Our target was the guanine nucleotide exchange domain of a translation elongation factor EF1B beta/delta subunit, from an archaeon of the TACK group.

Target sequence: MDMAKMGLIYKINPREPGKETIDSIIYKIKEIAEELGGEFLDYKIEPIAFGLYSVTILVSVDESDEVFPSKFESNISNLGEVSSIENVGMTRL

Starting nanobody: EVQLVESGGGLVQTGDSLRLSCAASGSEYVFLIMAWFRQAPGKQRELVARVIIFSVKNYADFAKVRFTISRDTAKQTVYLQMSSLRPEDTAVYYCAVFERNRYYWGQGTQVTVSS

Here is the predicted structure of the unmutated complex.
Amino acid sequence: MDMAKMGLIYKINPREPGKETIDSIIYKIKEIAEELGGEFLDYKIEPIAFGLYSVTILVSVDESDEVFPSKFESNISNLGEVSSIENVGMTRL
Amino acid sequence: EVQLVESGGGLVQTGDSLRLSCAASGSEYVFLIMAWFRQAPGKQRELVARVIIFSVKNYADFAKVRFTISRDTAKQTVYLQMSSLRPEDTAVYYCAVFERNRYYWGQGTQVTVSS
């Protein structure tokens, strides 16, 4: 049976500067997405100032999974390296 | 605000190729989605292809084999390479970008494929 997927787009701001912080956050995001039943698909990095970066990510999840967004957002916001997470869009994939 | 300029349309024959370009301006950062839509006379506008962020691409069924979408992020430009064109591809092709939960649209470029 073909399952509809939703693409969730998040903007994540790290608490500390440096590419090492970004790499750590991306690694943890991939693990959390898979643990919760989603799939990490792509990301982009934008420099803000003085080595601080903003990360935008795309994850997919079954359209019927009503709890993934809240659980994912909670787990990411609880990472010590993350200052904020914001849903900036969603689209059916 | 966001402005989109399409180019590359024209009159071609069945079997020809065309490359559409769309330059986007008015934003300081990379658009989340860049896309091509088309609208034939008397029909609703339909998705042709889109690129989400950098590498995730979606194609309509009619486009999967014959069309290729790509983007040049540094230029904020999206391309649609169309090959093996058919009369049924005749339409106005619209560039679109998605940002902050809404689409912004270009004015369109006409593609006409004769037999």
């Amino acid at each position: 049976m073909d399952m509809a997927k939703m693409g969730l787009i998040y903007k994540i701001n790290p608490r500390e500067p440096g590419k090492e912080t970004i790499d750590s956050i991306i690694y943890k995001i991939k693990e959390i997405a898979e643990e919760l039943g989603g799939e990490f698909l792509d990301y982009k990095i934008e420099p803000i100032a003085f080595g601080l970066y903003s990360v935008t990510i795309l994850v997919s999840v079954d359209e019927s999974d009503e709890v993934f967004p809240s659980k994912f957002e909670s787990n990411i916001s609880n990472l010590g390296e993350v200052s904020s997470i914001e849903n900036v869009g969603m689209t059916r994939l | 605000e966001v402005q989109l300029v399409e180019s590359g349309g024209g009159l071609v024959q069945t079997g020809d190729s065309l490359r559409l370009s769309c330059a986007a301006s008015g934003s300081e950062y990379v658009f989340l989605i860049m896309a091509w839509f088309r609208q034939a006379p008397g029909k609703q506008r339909e998705l042709v292809a889109r690129v989400i962020i950098f590498s995730v691409k979606n194609y309509a069924d009619f486009a999967k084999v014959r069309f290729t979408i790509s983007r040049d992020t540094a230029k904020q430009t999206v391309y649609l390479q169309m090959s093996s064109l058919r009369p049924e591809d005749t339409a106005v092709y619209y560039c679109a970008v998605f940002e902050r939960n809404r689409y912004y649209w270009g004015q369109g470029t006409q593609v006409t494929v004769s037999s």

The site lay almost entirely on beta strands, around target residues Leu41 to Glu46 and Asn87 to Leu93, with Ile9, Thr56 and Leu58 alongside. Numbering runs sequentially along each chain, without an antibody scheme. All structures and binding effects here were computed rather than measured, and could be mistaken. The starting nanobody, our first incumbent, could not be placed reliably on the target.

## Mutant 1: I53D+F54G+S55R

The I53D+F54G+S55R mutant was predicted to bind less tightly than the incumbent. It traded hydrophobic CDR2 side chains for an acid and a glycine, and added an arginine. Neither design docked convincingly, so contacts offered no explanation.

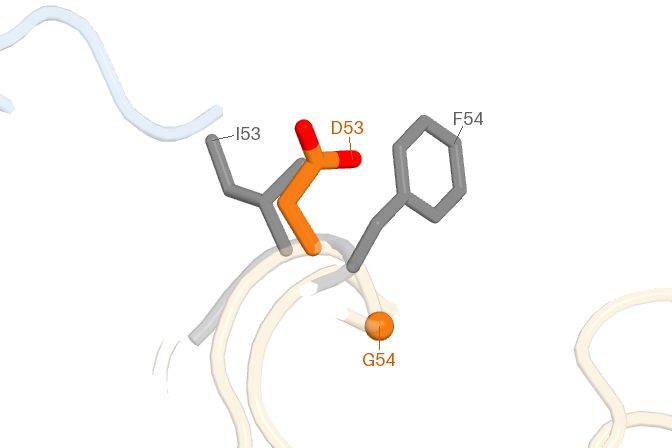
I53D and F54G, with the old binder laid onto the new pose, old side chains gray and new ones orange; target residues, blue in close-ups, are too distant to be drawn. Throughout, dashed lines are the polar contacts of just the one model drawn; the text counts only contacts that most of the models share.

## Mutant 2: V56G

We turn to V56G, which loosened the modelled grip. It removed a CDR2 side chain, but the placement was still too uncertain to say why that mattered.

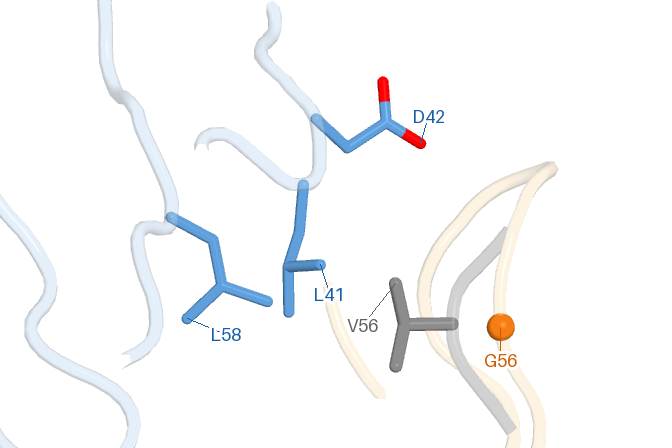
V56G with target Leu41, Asp42 and Leu58.

## Mutant 3: F54M

Introducing F54M improved predicted binding, and this mutant became the incumbent. A credible pose emerged, with binder Met54 making a backbone hydrogen bond to target Asp42 and resting against Lys44. Perhaps flexible methionine fitted along the strand more easily than a rigid ring.

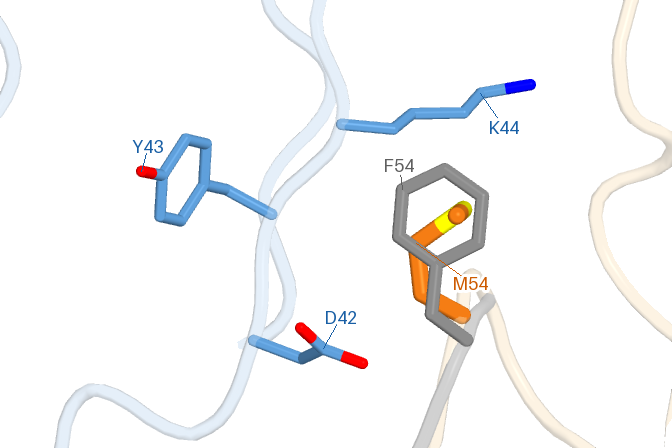
F54M with target Asp42, Tyr43 and Lys44.

## Mutant 4: Y29G+V30S+N101R

One would expect Y29G+V30S+N101R to bind far more tightly, and it took over. In CDR1, Gly29 gave up most of the tyrosine's contact with target Glu46. Ser30 kept valine's backbone hydrogen bonds to Lys44 and Glu46 and added side-chain bonds to both.

In CDR3, where Asn101 had made no lasting contact, arginine hydrogen-bonded to target Asn87, including its backbone, and lay against Val88. Binder Phe98 also settled onto Gly89. Both stretches of the site gained contacts, so we cannot credit any one swap.

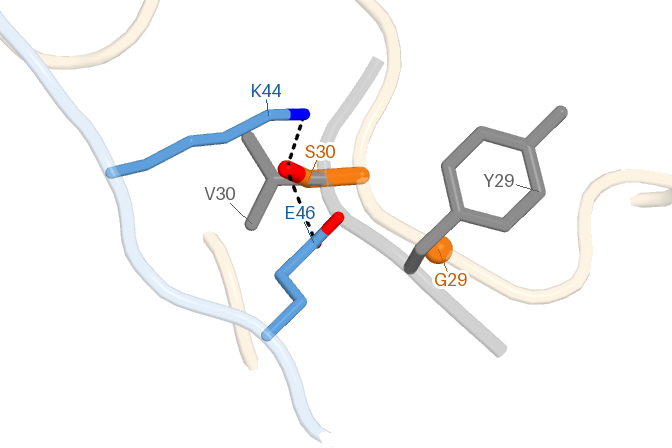
V30S and Y29G with target Lys44 and Glu46.

## Mutant 5: S30T

With S30T, predicted affinity was lost. Threonine kept the backbone bonds and the bond to target Glu46, but its side chain merely leaned on Lys44, and binder Phe98 left Gly89. The extra methyl may have hindered the hydroxyl from serving both partners.

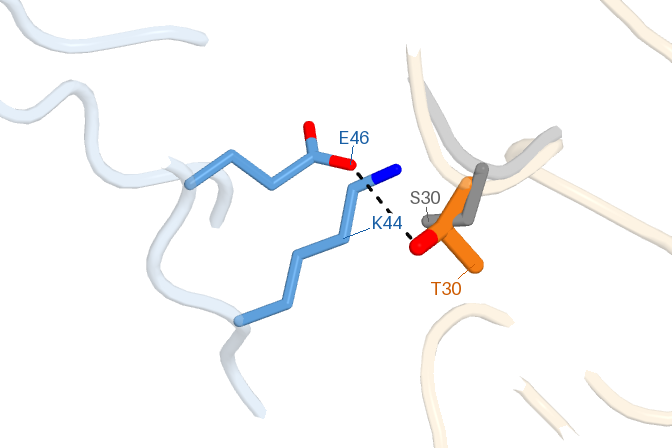
S30T with target Lys44 and Glu46.

## Mutant 6: S30I+I53E

The S30I+I53E mutant was predicted to bind far less tightly, and no dependable pose remained. Position 30 lost its hydroxyl, while Ile53, which had nestled against target Asp42, Tyr43 and Lys44, became an acid that Asp42 might repel. Either could have been responsible.

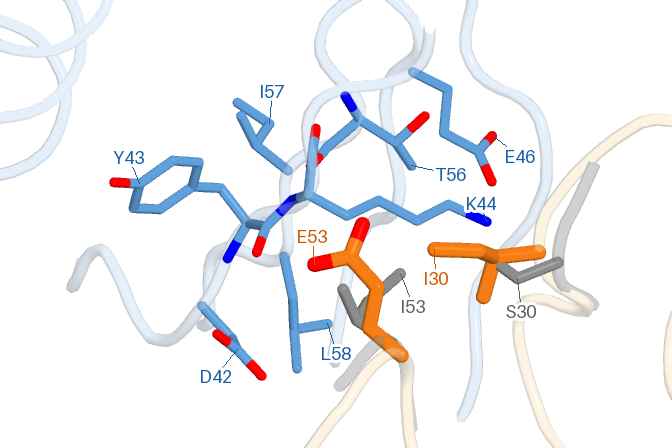
I53E and S30I laid onto the earlier design's pose, with target residues including Asp42, Tyr43, Lys44 and Glu46.

## Mutant 7: S55N+F98Y

The S55N+F98Y pair tightened the modelled grip and was carried forward. Like serine, Asn55 bonded to target Asp42 through backbone and side chain. Tyr98 kept the ring against Gly89 and added a hydrogen bond to the Met90 backbone, while binder Arg101 gained packing against Asn87. The new hydroxyl was a plausible contributor, though the swaps were not separated.

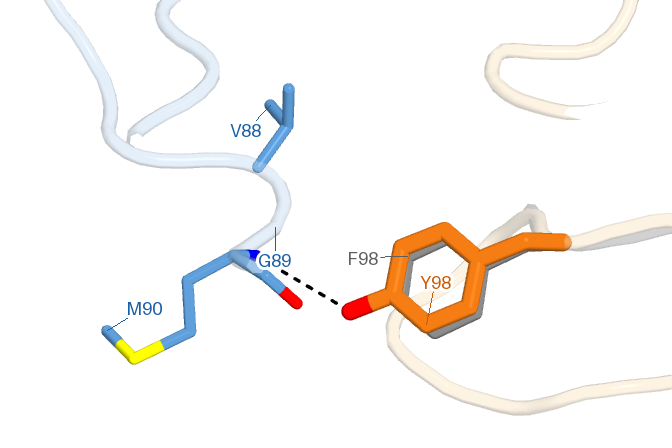
F98Y with target Val88, Gly89 and Met90.

## Mutant 8: Y98R

Introducing Y98R impaired predicted binding. Arginine still reached the target's Met90 backbone but no longer covered Gly89, suggesting that a flat ring suited this exposed patch. Binder Ser30 and Arg101 also lost contacts, and Arg71 came near the like-charged target Lys44. New links from binder Phe31 to Lys44 and Arg100 to Glu86 evidently did not compensate.

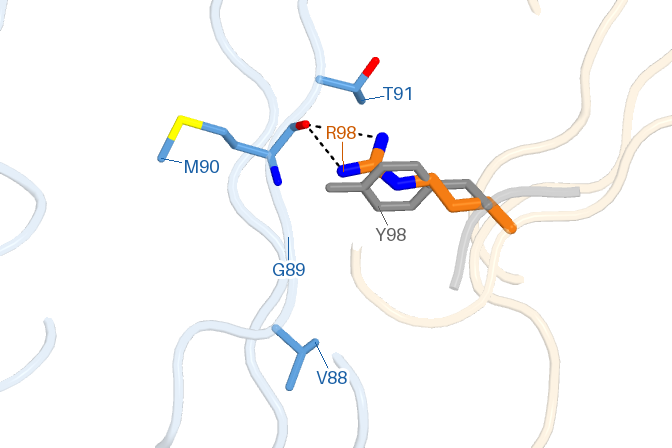
Y98R with target Val88, Gly89, Met90 and Thr91.

## Mutant 9: R101M

One would expect R101M to bind about as tightly as the incumbent, which stayed. Methionine gave up the hydrogen bonds to target Asn87 but lay along Asn87, Val88 and Gly89, and binder Ile53 picked up Ile9. Packing apparently could stand in for polar contacts here.

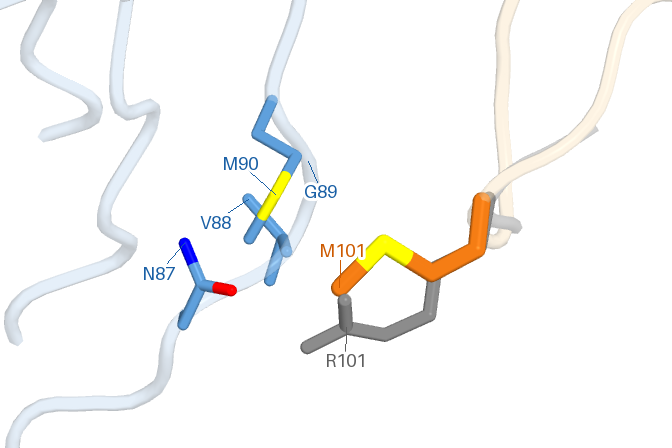
R101M with target Asn87, Val88, Gly89 and Met90.

## Mutant 10: L32S+R101L

With L32S+R101L, a great deal of predicted affinity was lost. Binder Leu32 had spanned the hydrophobic target residues Ile9 and Val88; serine reached only Ile9. Leu101 touched Val88 and Gly89 but let go of Asn87. Since methionine had been tolerated at 101, suspicion fell on L32S, without clearing the branched leucine.

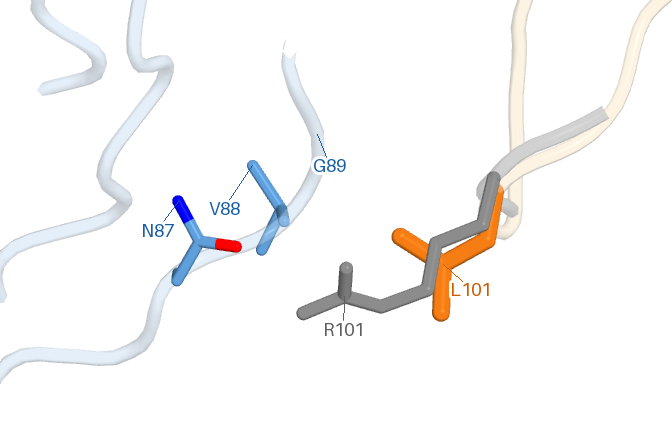
R101L with target Asn87, Val88 and Gly89.

## Mutant 11: I53K+R101M

The I53K+R101M mutant was predicted to bind far less tightly and could not be placed reliably. R101M alone had been neutral, which pointed to I53K. Charges of both signs at position 53 had now accompanied setbacks, suggesting that the target's Asp42 to Lys44 stretch favored a hydrophobic partner there.

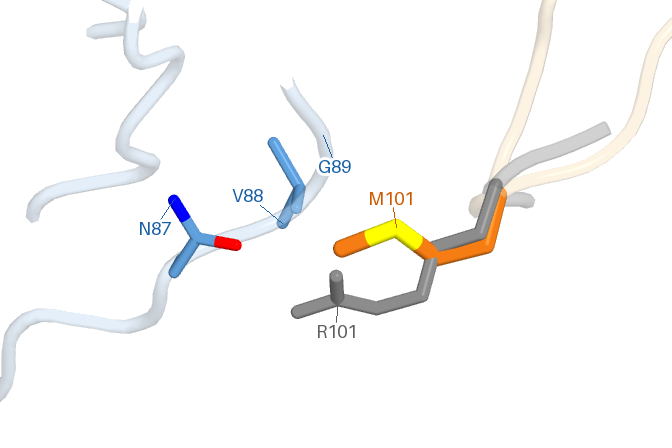
R101M laid onto the earlier design's pose, with target Asn87, Val88 and Gly89.

## Mutant 12: N55G+Y98F+R101I

Next came N55G+Y98F+R101I, which greatly loosened the modelled grip and left the pose uncertain. Together the swaps removed side-chain groups that had hydrogen-bonded to target Asp42, Met90 and Asn87. The combined loss may have been too much, but we cannot apportion it.

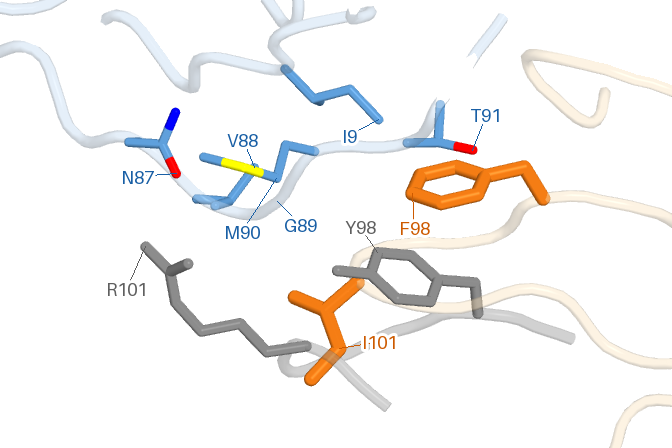
R101I and Y98F with target Ile9 and Asn87 through Thr91.

## Mutant 13: S30N+F31M

Introducing S30N+F31M impaired predicted binding. Asn30 only grazed target Lys11, Lys44 and Glu46, without serine's hydrogen bonds, while position 31 brushed Lys44 both before and after. Binder Arg71 again approached Lys44, and Arg101 lost packing against Asn87. The disruption at position 30 seemed the likelier cause.

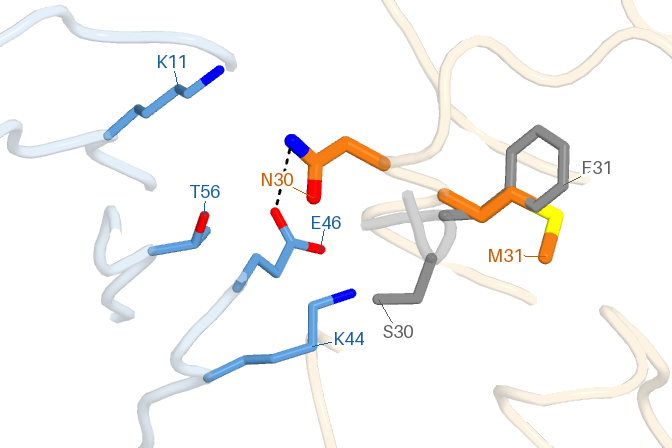
S30N and F31M with target Lys11, Lys44, Glu46 and Thr56.

## Mutant 14: R50K+M54L+Y98V

One would expect R50K+M54L+Y98V to bind more weakly. In CDR2, Lys50 preserved arginine's hydrogen bonds to target Thr91 and the Arg92 backbone, and Leu54 preserved methionine's contacts. Val98, however, lost both Gly89 and Met90, making it the main suspect. Scattered gains elsewhere, including a salt bridge from binder Arg100 to target Glu86, were apparently insufficient.

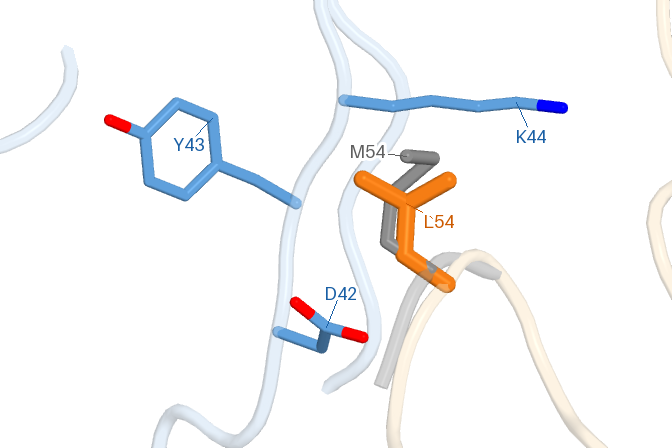
M54L with target Asp42, Tyr43 and Lys44.

## Mutant 15: I33V

With I33V, predicted affinity fell sharply. In CDR1, Ile33 had rested against target Thr91; valine, one carbon shorter, made no steady contact, and binder Arg101 lost packing against Asn87. Reach seemed to matter, although these changes hardly explained so large a drop.

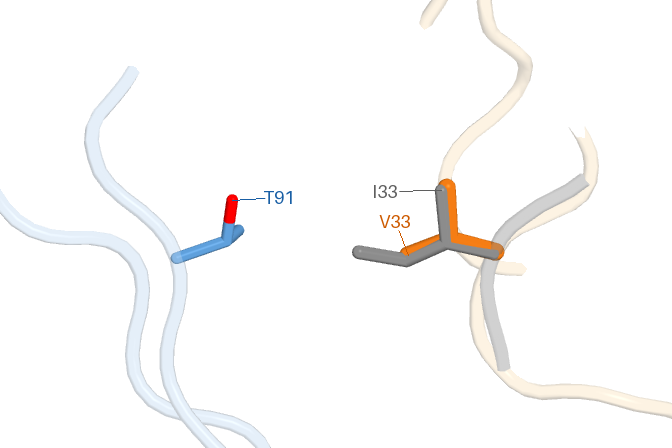
I33V with target Thr91.

## Mutant 16: R101F

The R101F mutant was predicted to bind about as tightly as the incumbent, and was not kept. Like methionine, phenylalanine exchanged hydrogen bonds for packing along target Asn87, Val88 and Gly89, with binder Ile53 again reaching Ile9. A positive charge therefore looked dispensable here.

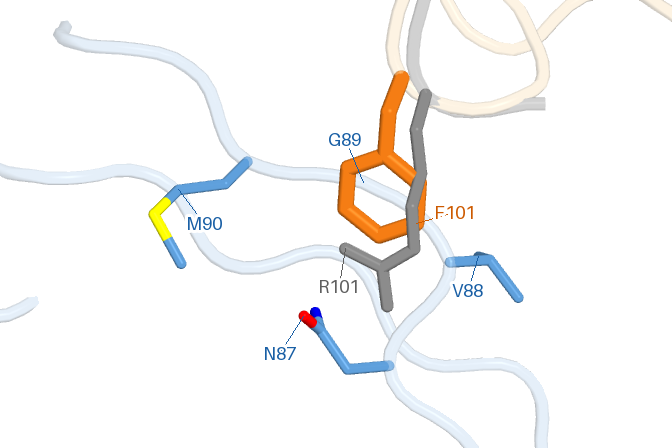
R101F with target Asn87, Val88, Gly89 and Met90.

## Mutant 17: R50N

The R50N swap loosened the modelled grip considerably. Asparagine lost the bonds to target Thr91 and the Arg92 backbone that both arginine and lysine had made, probably because it was too short. Binder Arg101 also lost packing against Asn87 and Val88, though Ile33 gained Ile9.

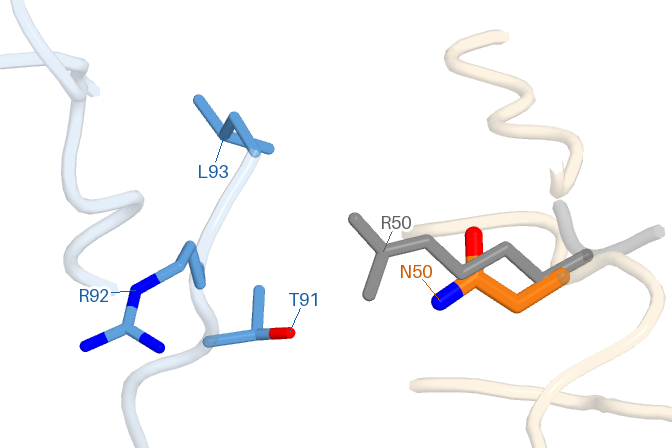
R50N with target Thr91, Arg92 and Leu93.

## Mutant 18: N55R

Introducing N55R had little effect on predicted binding, so the incumbent stayed. Arginine kept the backbone bond to target Asp42 and replaced the side-chain hydrogen bond with packing and a salt bridge. The cost of desolvating and ordering that long side chain may have offset the attraction.

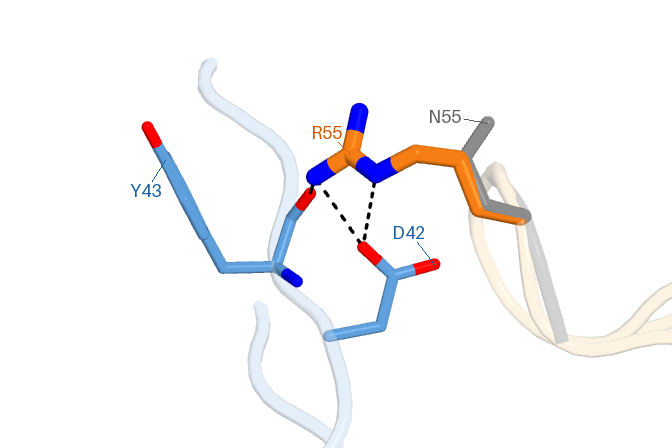
N55R with target Asp42 and Tyr43.

## Mutant 19: M54G

One would expect M54G to bind more weakly. Glycine lost both the backbone bond to target Asp42 and the contact with Lys44, while binder Ile53 gave up Asp42 and gained Ile9. The side chain may have helped hold the loop's backbone in position.

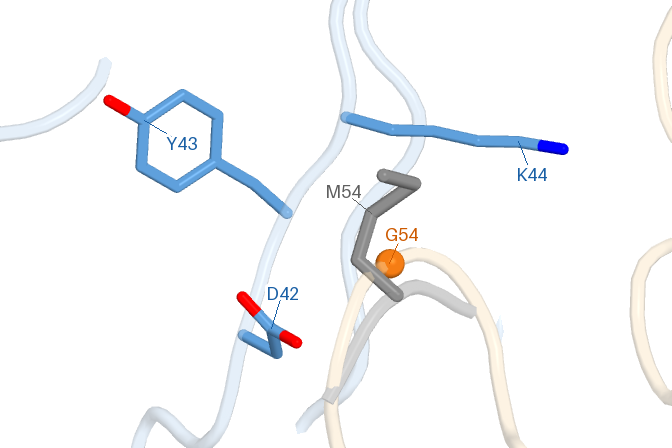
M54G with target Asp42, Tyr43 and Lys44.

## The design and its interface

The best design overall was mutant 7, carrying Y29G+V30S+F54M+S55N+F98Y+N101R. It had a confidently modelled interface and was predicted to bind far better than the start.

Final sequence: EVQLVESGGGLVQTGDSLRLSCAASGSEGSFLIMAWFRQAPGKQRELVARVIIMNVKNYADFAKVRFTISRDTAKQTVYLQMSSLRPEDTAVYYCAVYERRRYYWGQGTQVTVSS

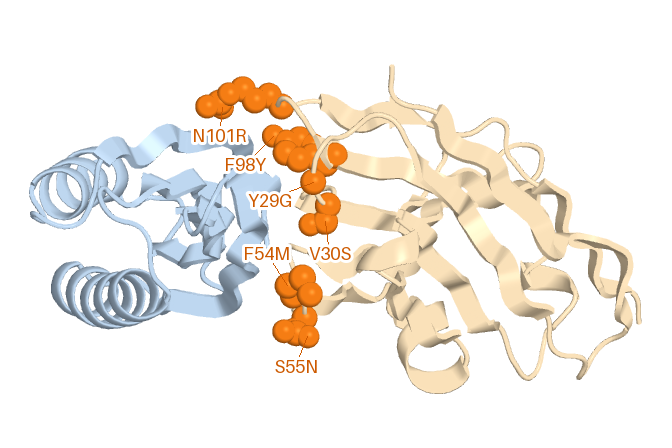
The whole final complex, with the target pale blue, the binder pale orange and side chains that differ from the start as orange spheres.

So what did this target want? Along its Leu41 to Glu46 strand, the predictions favored a small hydroxyl at binder position 30, hydrophobic Ile53, a flexible nonpolar residue such as Met54, and a hydrogen-bond donor at 55 facing Asp42. Binder Ile52 and Val56 added contact with target Leu58.

Along Asn87 to Arg92, they favored full-length hydrophobic side chains at binder positions 32 and 33, a long donor at 50, and tyrosine at 98 to cover Gly89 and bond to Met90. Position 101 accepted arginine, methionine or phenylalanine.

The predictions argued against enlarging Ser30, putting charge at 53 or glycine at 54, replacing the ring at 98, and shortening 32, 33 or 50, though the evidence at 32 and 53 came only from combined swaps.